# Nanobody substitutions at the interface with an MmcQ/YjbR family protein

The target was an MmcQ/YjbR family DNA-binding protein from Microbacteriaceae.

Target sequence: MSVDQDNDVLVTSDGLRARGRLFAFMDGNDLVVALPEARARDLIQRAVGYEFEATGHPGRAWVRIRDRQLWSELAREAHEYVGEPPVGGDS

Starting nanobody, numbered sequentially along the chain: DVQLVESGGGLVQPGGSLRLSCAASESIFSGSLMAWYRQGPGEQRELVAVIITESLSLYADSVKGRFTISRDNAKNMVYLLMSNLRPEDTAVYYCNRLGGEPWGQGTQVTVSS

All structures and effects on binding were computed, not measured.

## CDR2 and CDR3 at the target's strands

Given Leu58Ala/Leu98Met in the nanobody, binding was expected to be greatly improved. In CDR2, Leu58 had rested against target Val9, Leu16 and Phe23, whereas alanine reached only Val9. In CDR3, Met98 kept the contact with target Met26. Elsewhere, the Gly31 backbone gained hydrogen bonds to the backbone of target Trp71 and Ser72, and Leu33 reached target Ala75, while Val50 and Asp61 lost contact with target Leu16 and Leu10, respectively. A smaller residue at 58 may have let the nanobody settle differently, although this variant could not separate the substitutions. Both were carried forward in the running best.

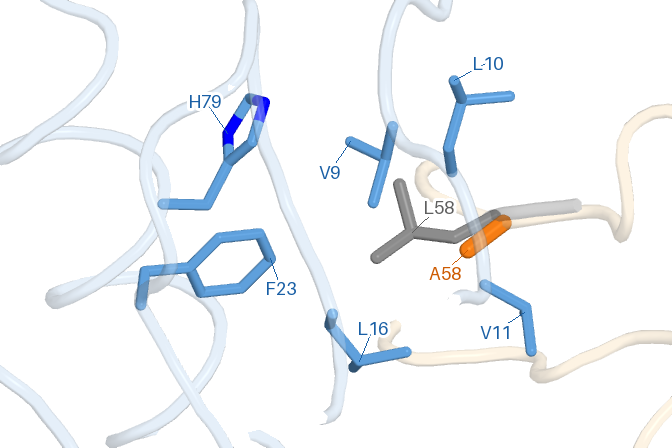
Leu58Ala near target Val9, Leu16 and Phe23, with the old side chain gray, the new one orange and target residues blue. The close-ups each come from a single predicted structure, whose polar contacts are dashed; the discussion ignores those that don't recur across predictions.

## CDR1 at the helical face

Binding-wise, the Gly31Ile variant was predicted to be impaired. The backbone hydrogen bonds to target Trp71 and Ser72 disappeared, and isoleucine only grazed target Arg68. Glycine, having no side chain, probably allowed a close approach or a loop conformation that isoleucine could not match. Gly31 was retained.

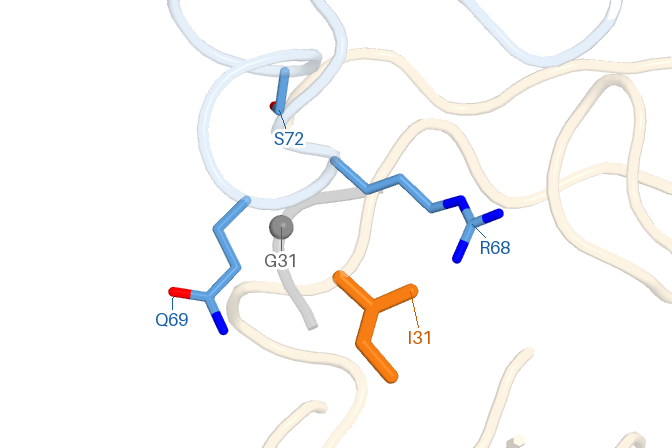
Gly31Ile beside target Arg68, Gln69 and Ser72.

With Ser32Thr, computed affinity held at about the same level. Serine had formed a hydrogen bond to the backbone of target Arg68, while threonine, with its extra methyl group, lay against that residue instead. The exchange appeared roughly even and was not adopted.

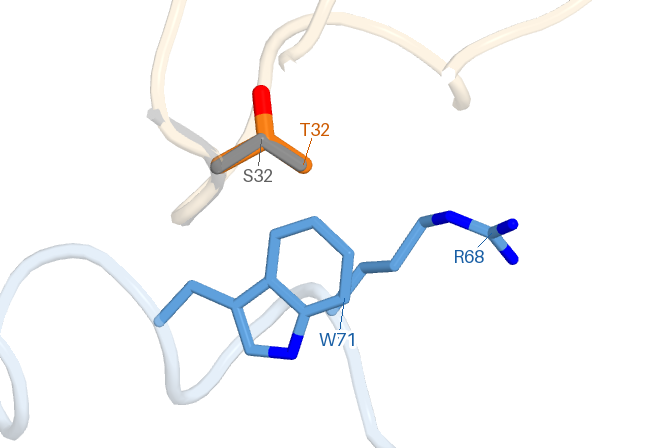
Ser32Thr with target Arg68 and Trp71.

## CDR2 between helix and strands

Given Ile52Leu/Leu56Ile, the model expected greatly diminished binding. Leu52 kept the contacts with target Phe23 and Ala75 and the backbone hydrogen bond to Ser72, but lost Leu16. Ile56 still met target His79 but no longer Arg76. Both substitutions preserved hydrophobicity and size, so altered branching was the likely cause. Neither was kept.

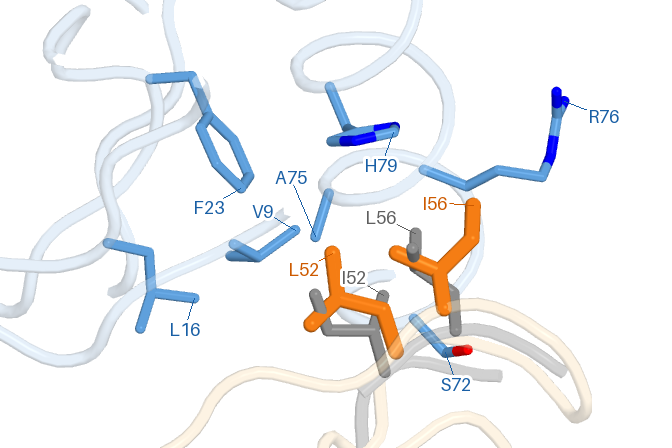
Ile52Leu/Leu56Ile among target Leu16, Phe23, Ala75, Arg76 and His79.

In predicted binding, the variant with Ile52Leu alone was impaired. Leucine touched the same target residues as isoleucine, so the local contacts did not explain the decline, though a salt bridge between framework Lys64 and target Asp8 was lost. The penalty was smaller than for the pair, suggesting that Leu56Ile had added a cost of its own. Ile52 stayed.

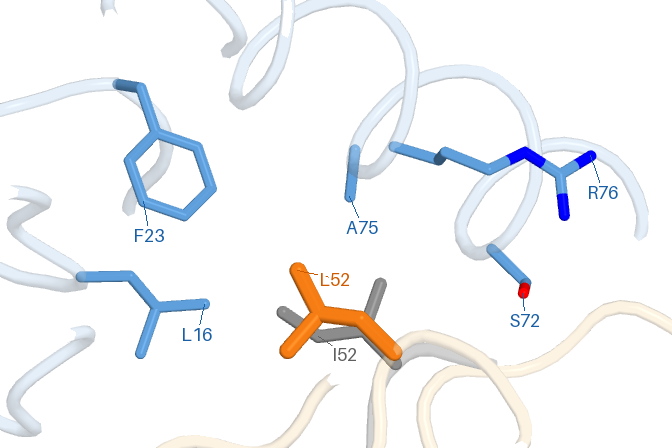
Ile52Leu with target Leu16, Phe23, Ser72 and Ala75.

As a result of Thr53Tyr, modelled affinity decreased sharply. Tyrosine preserved the contact with target Arg76 and added a hydrogen bond to His79, while nanobody Leu56 and Ala58 picked up target Val9 and Leu10, respectively. However, Gly31 lost its backbone bond to target Trp71, and the Lys64 salt bridge broke. The large ring may have shifted the nanobody toward new contacts at the expense of the CDR1 fit. Thr53 was retained.

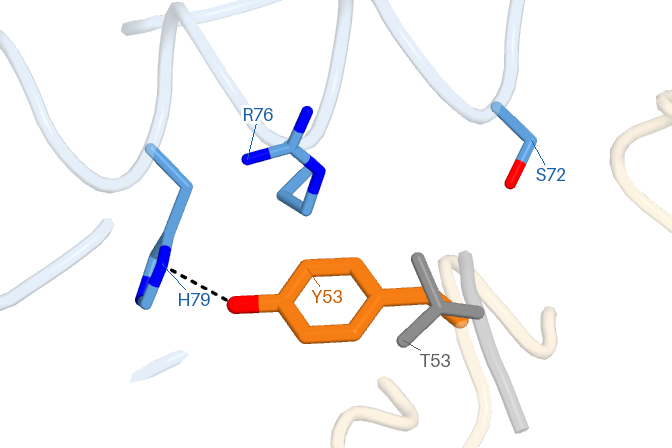
Thr53Tyr beside target Ser72, Arg76 and His79.

## Contacts across CDR1 and CDR2

Given Ser30Arg/Ala58Leu, binding was expected to be much weaker. Ser30 had lightly brushed target Arg68 and Gln69, and arginine brushed only Gln69. Leu58 extended beyond target Val9 to Val11, Leu16 and Phe23, while the Lys64 salt bridge was lost. Although it touched more of the hydrophobic strands, leucine may have propped the nanobody away from its preferred seating. The pair was discarded.

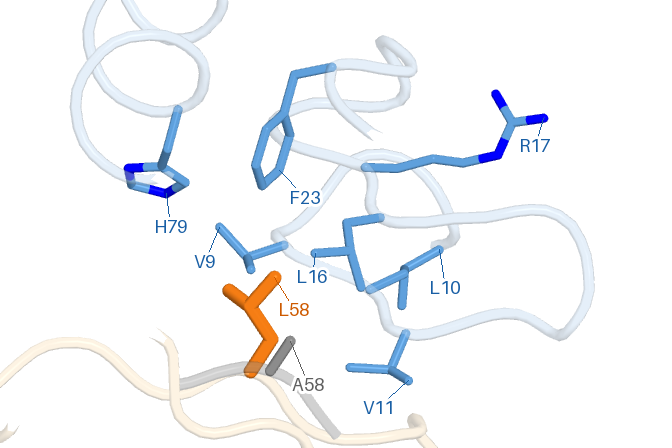
Ala58Leu against target Val9, Val11, Leu16 and Phe23.

Binding-wise, the Gly31Tyr/Leu56Phe variant was modelled as severely impaired. Tyr31 leaned on target Arg68 and Gln69 but gave up the backbone bonds to Trp71 and Ser72. Phe56 kept target His79 and traded Arg76 for Val9. The loss at position 31 echoed Gly31Ile, but either aromatic residue could have contributed, and neither was carried forward.

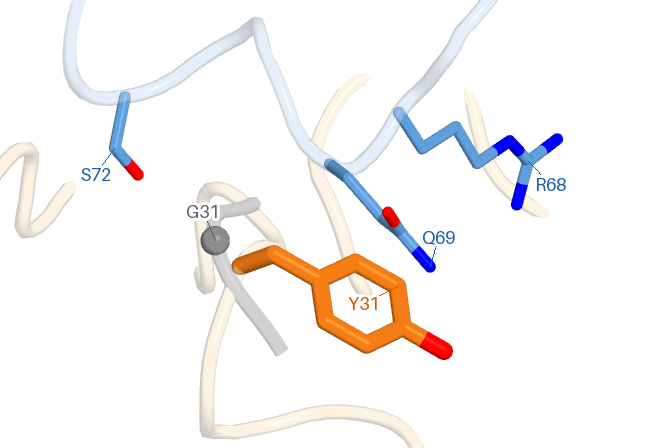
Gly31Tyr with target Arg68, Gln69 and Ser72.

As a result of Ser30Tyr/Gly31Asn, predicted affinity decreased. Tyr30 made only marginal contact with target Gln69, and Asn31 rested on that residue without the backbone bonds that glycine had made. Branched, aromatic and polar replacements had now all removed these bonds, pointing to a need for glycine itself. The running best stood.

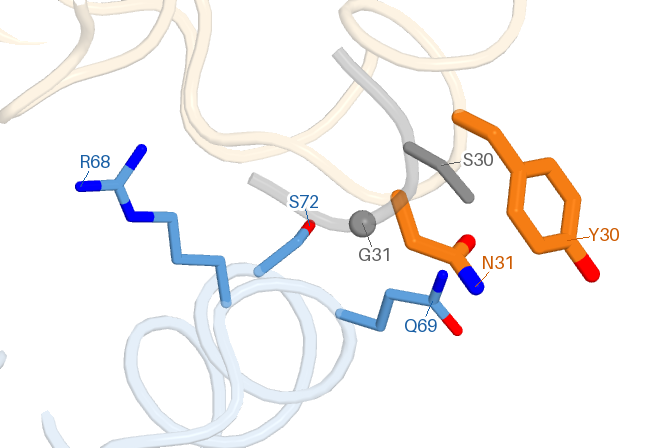
Ser30Tyr/Gly31Asn near target Arg68, Gln69 and Ser72.

## CDR3 and the neighboring loops

Given Thr53Trp/Met98Lys, the model expected greatly diminished binding. Thr53 had contacted target Arg76 and Met98 had contacted target Met26, but the variant could not be placed reliably, so its contacts were unknown. Excess bulk at 53 would agree with the tyrosine result, and a charge beside the nonpolar Met26 could also have been costly. Both substitutions were dropped.

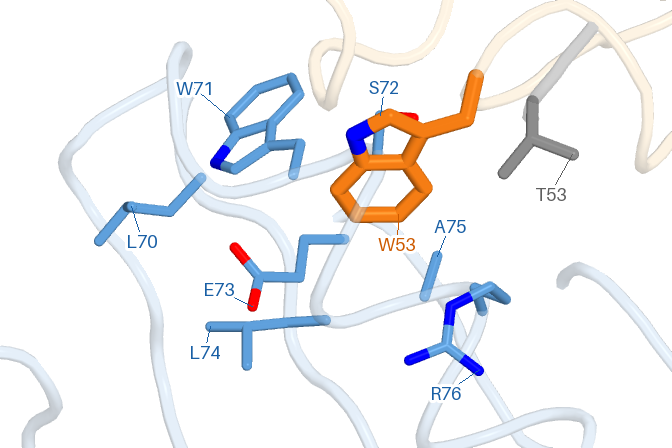
Thr53Trp laid onto the earlier design's pose, near target Ser72, Ala75 and Arg76.

In computed binding, the Arg97Val variant was essentially unchanged. Arg97 had lain against target Arg68, bringing positive charges together, and valine kept the contact without the charge. Removing the apparent repulsion brought no clear benefit, perhaps because it had been weak to begin with. Arg97 remained.

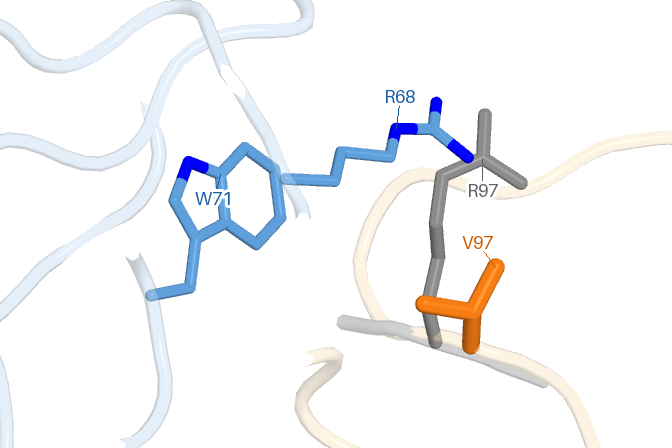
Arg97Val beside target Arg68 and Trp71.

As a result of Leu33Arg, predicted affinity fell steeply. This CDR1 leucine had nestled among target Leu31, Trp71 and Ala75, and the variant yielded no dependable arrangement of the complex. A long, charged side chain was presumably ill suited to that hydrophobic patch, where it would shed water without finding an opposite charge. Leu33 was kept.

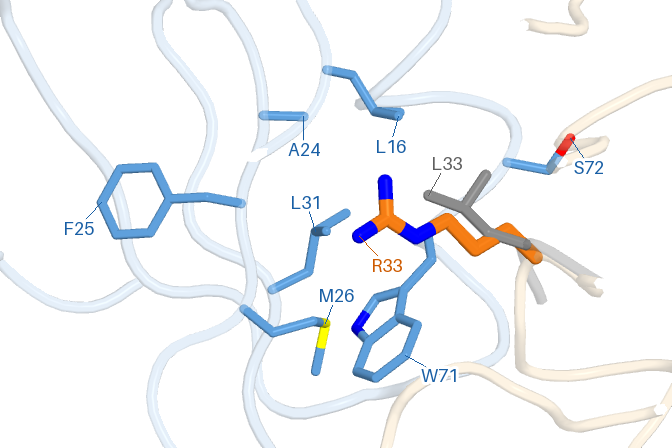
Leu33Arg laid onto the earlier design's pose, among target Leu16, Met26, Leu31 and Trp71.

## The strand pairing and the helix surface

Given Tyr59Ser/Arg97Lys, binding was expected to be largely unaltered. Ser59 maintained the backbone-to-backbone hydrogen bond with target Val11, an interaction that apparently did not need the tyrosine ring. Lys97 reproduced both the contact and the like-charge pairing with target Arg68. The Lys64 salt bridge vanished here too, so its loss alone was unlikely to explain the earlier declines. The variant was not adopted.

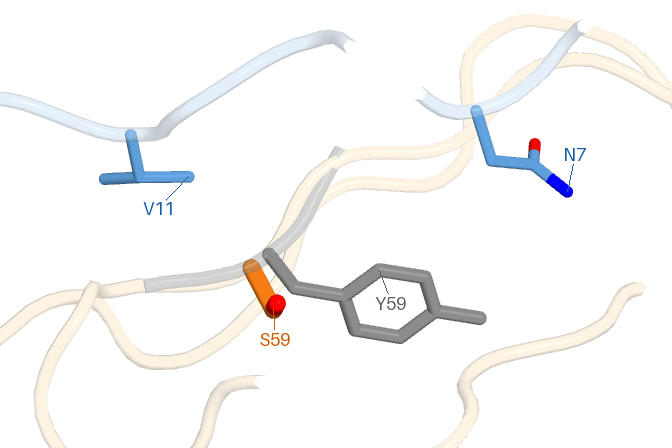
Tyr59Ser with target Asn7 and Val11.

Binding-wise, the Leu56Arg/Gly99Pro variant was predicted to be strongly impaired. Arg56 still lay along target Arg76 and His79, adding a hydrogen bond to His79 and a salt bridge to Glu80. Pro99 pressed on target Met26, Asn29 and Trp71, where glycine had only skimmed Met26 and Asn29. Apart from the lost Lys64 salt bridge, the contacts looked favorable and did not account for the result. Proline may have strained CDR3, or arginine may have been unfavorable beside target Arg76. Neither was kept.

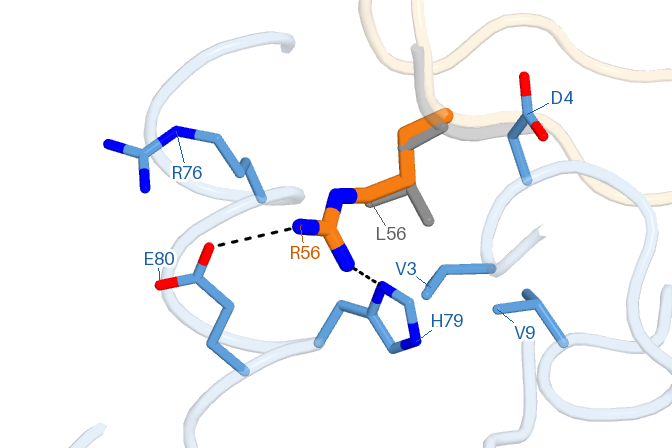
Leu56Arg near target Arg76, His79 and Glu80.

## The core and rim of the CDR1 contact

As a result of Leu33Ser, modelled affinity decreased greatly. The complex was too uncertain for contacts to be assigned, but serine was probably too short and polar to cover target Leu31, Trp71 and Ala75 as leucine had. Together with Leu33Arg, this suggested that Leu33 served as a hydrophobic anchor, and it was retained.

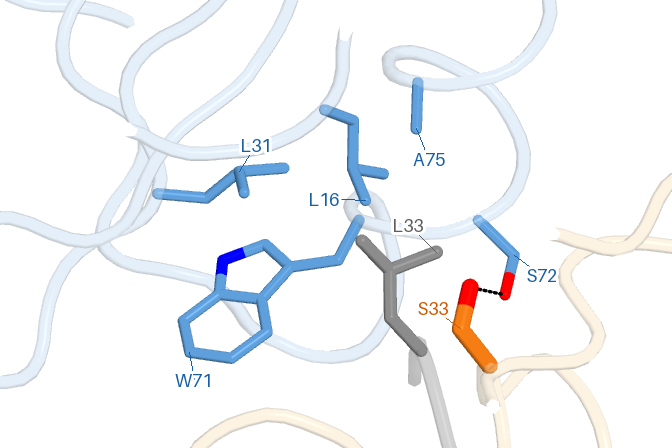
Leu33Ser with target Leu31, Trp71 and Ala75.

Given Ser30Arg alone, the model expected improved binding. Where serine had scarcely reached target Arg68 and Gln69, the longer arginine settled against Gln69, plausibly extending the rim of the interface. This variant became the running best. It differed from the much weaker-scoring Ser30Arg/Ala58Leu design only at position 58, which implicated leucine in that predicted loss.

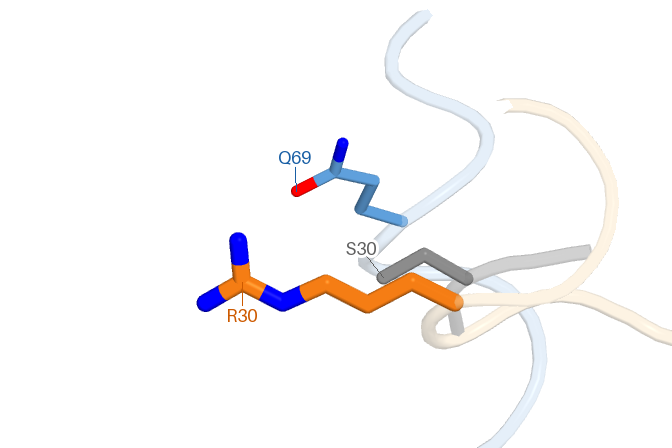
Ser30Arg beside target Gln69.

## Outer CDR3 and the flanks of the site

In predicted binding, the Glu101Arg variant was about level with the new running best. Neither residue at this CDR3 position made a persistent contact with the target, which probably explained why even a charge reversal mattered so little. Glu101 was left in place.

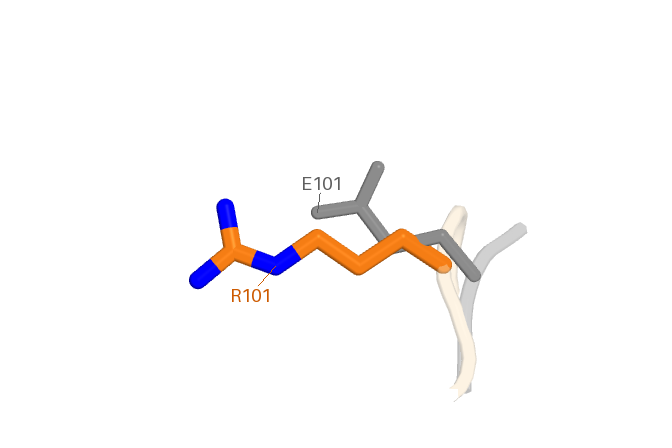
Glu101Arg, with no target residue close enough to be drawn.

As a result of Ser32Thr/Ala58Ile, computed affinity dropped sharply. Ser32 had bonded to the backbone of target Arg68 and Ala58 had touched target Val9, but the variant had no trustworthy placement. Because Ser32Thr alone had been neutral, albeit before Arg30 was introduced, isoleucine was the likelier cause, consistent with limited room at position 58. The pair was not adopted.

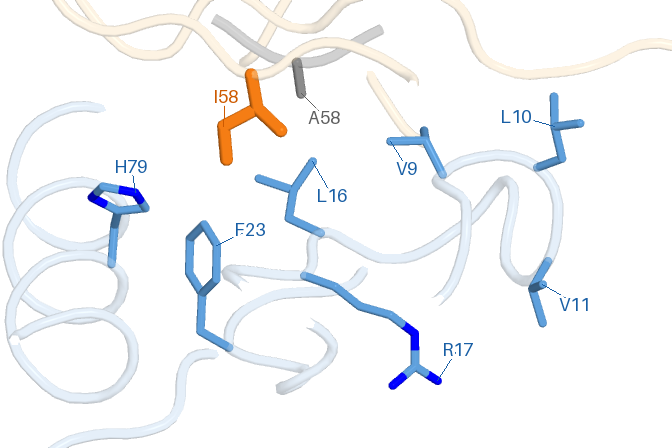
Ala58Ile among target Val9, Val11, Leu16 and Phe23.

## The complete interface

The best design overall carried Ser30Arg/Leu58Ala/Leu98Met. It was predicted to bind far better than the starting nanobody, and its interface was modelled with confidence.

Final sequence: DVQLVESGGGLVQPGGSLRLSCAASESIFRGSLMAWYRQGPGEQRELVAVIITESLSAYADSVKGRFTISRDNAKNMVYLLMSNLRPEDTAVYYCNRMGGEPWGQGTQVTVSS

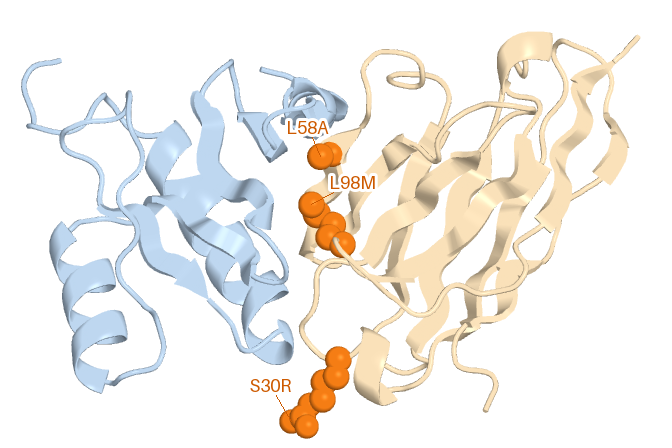
The whole final complex, with the target pale blue, the nanobody pale orange and the side chains that differ from the start as orange spheres.

Along the target's helical face, the predictions favored a closely seated CDR1. Nanobody Gly31 bonded to the backbone of target Trp71 and Ser72, and Leu33 supplied a hydrophobic side chain for target Leu31, Trp71 and Ala75. At the rim, arginine was preferred to serine at 30, where it could reach target Gln69.

In CDR2, they favored isoleucine at 52 against target Phe23 and Ala75, a compact threonine at 53 beside target Arg76, and a small alanine at 58 over target Val9. Leu56 against target Arg76 and His79, and CDR3 Met98 against target Met26, completed the main nonpolar contacts, although neither position was varied alone. Position 59 paired with the target strand through its backbone and, like 32, 97 and 101, tolerated the replacements tried.

The predictions argued against replacing Gly31, placing charged or small polar residues at 33, altering the branching at 52, and adding bulk at 53 or 58. Extra contacts did not reliably raise predicted affinity, and the favored design stayed small where the chains approached closely.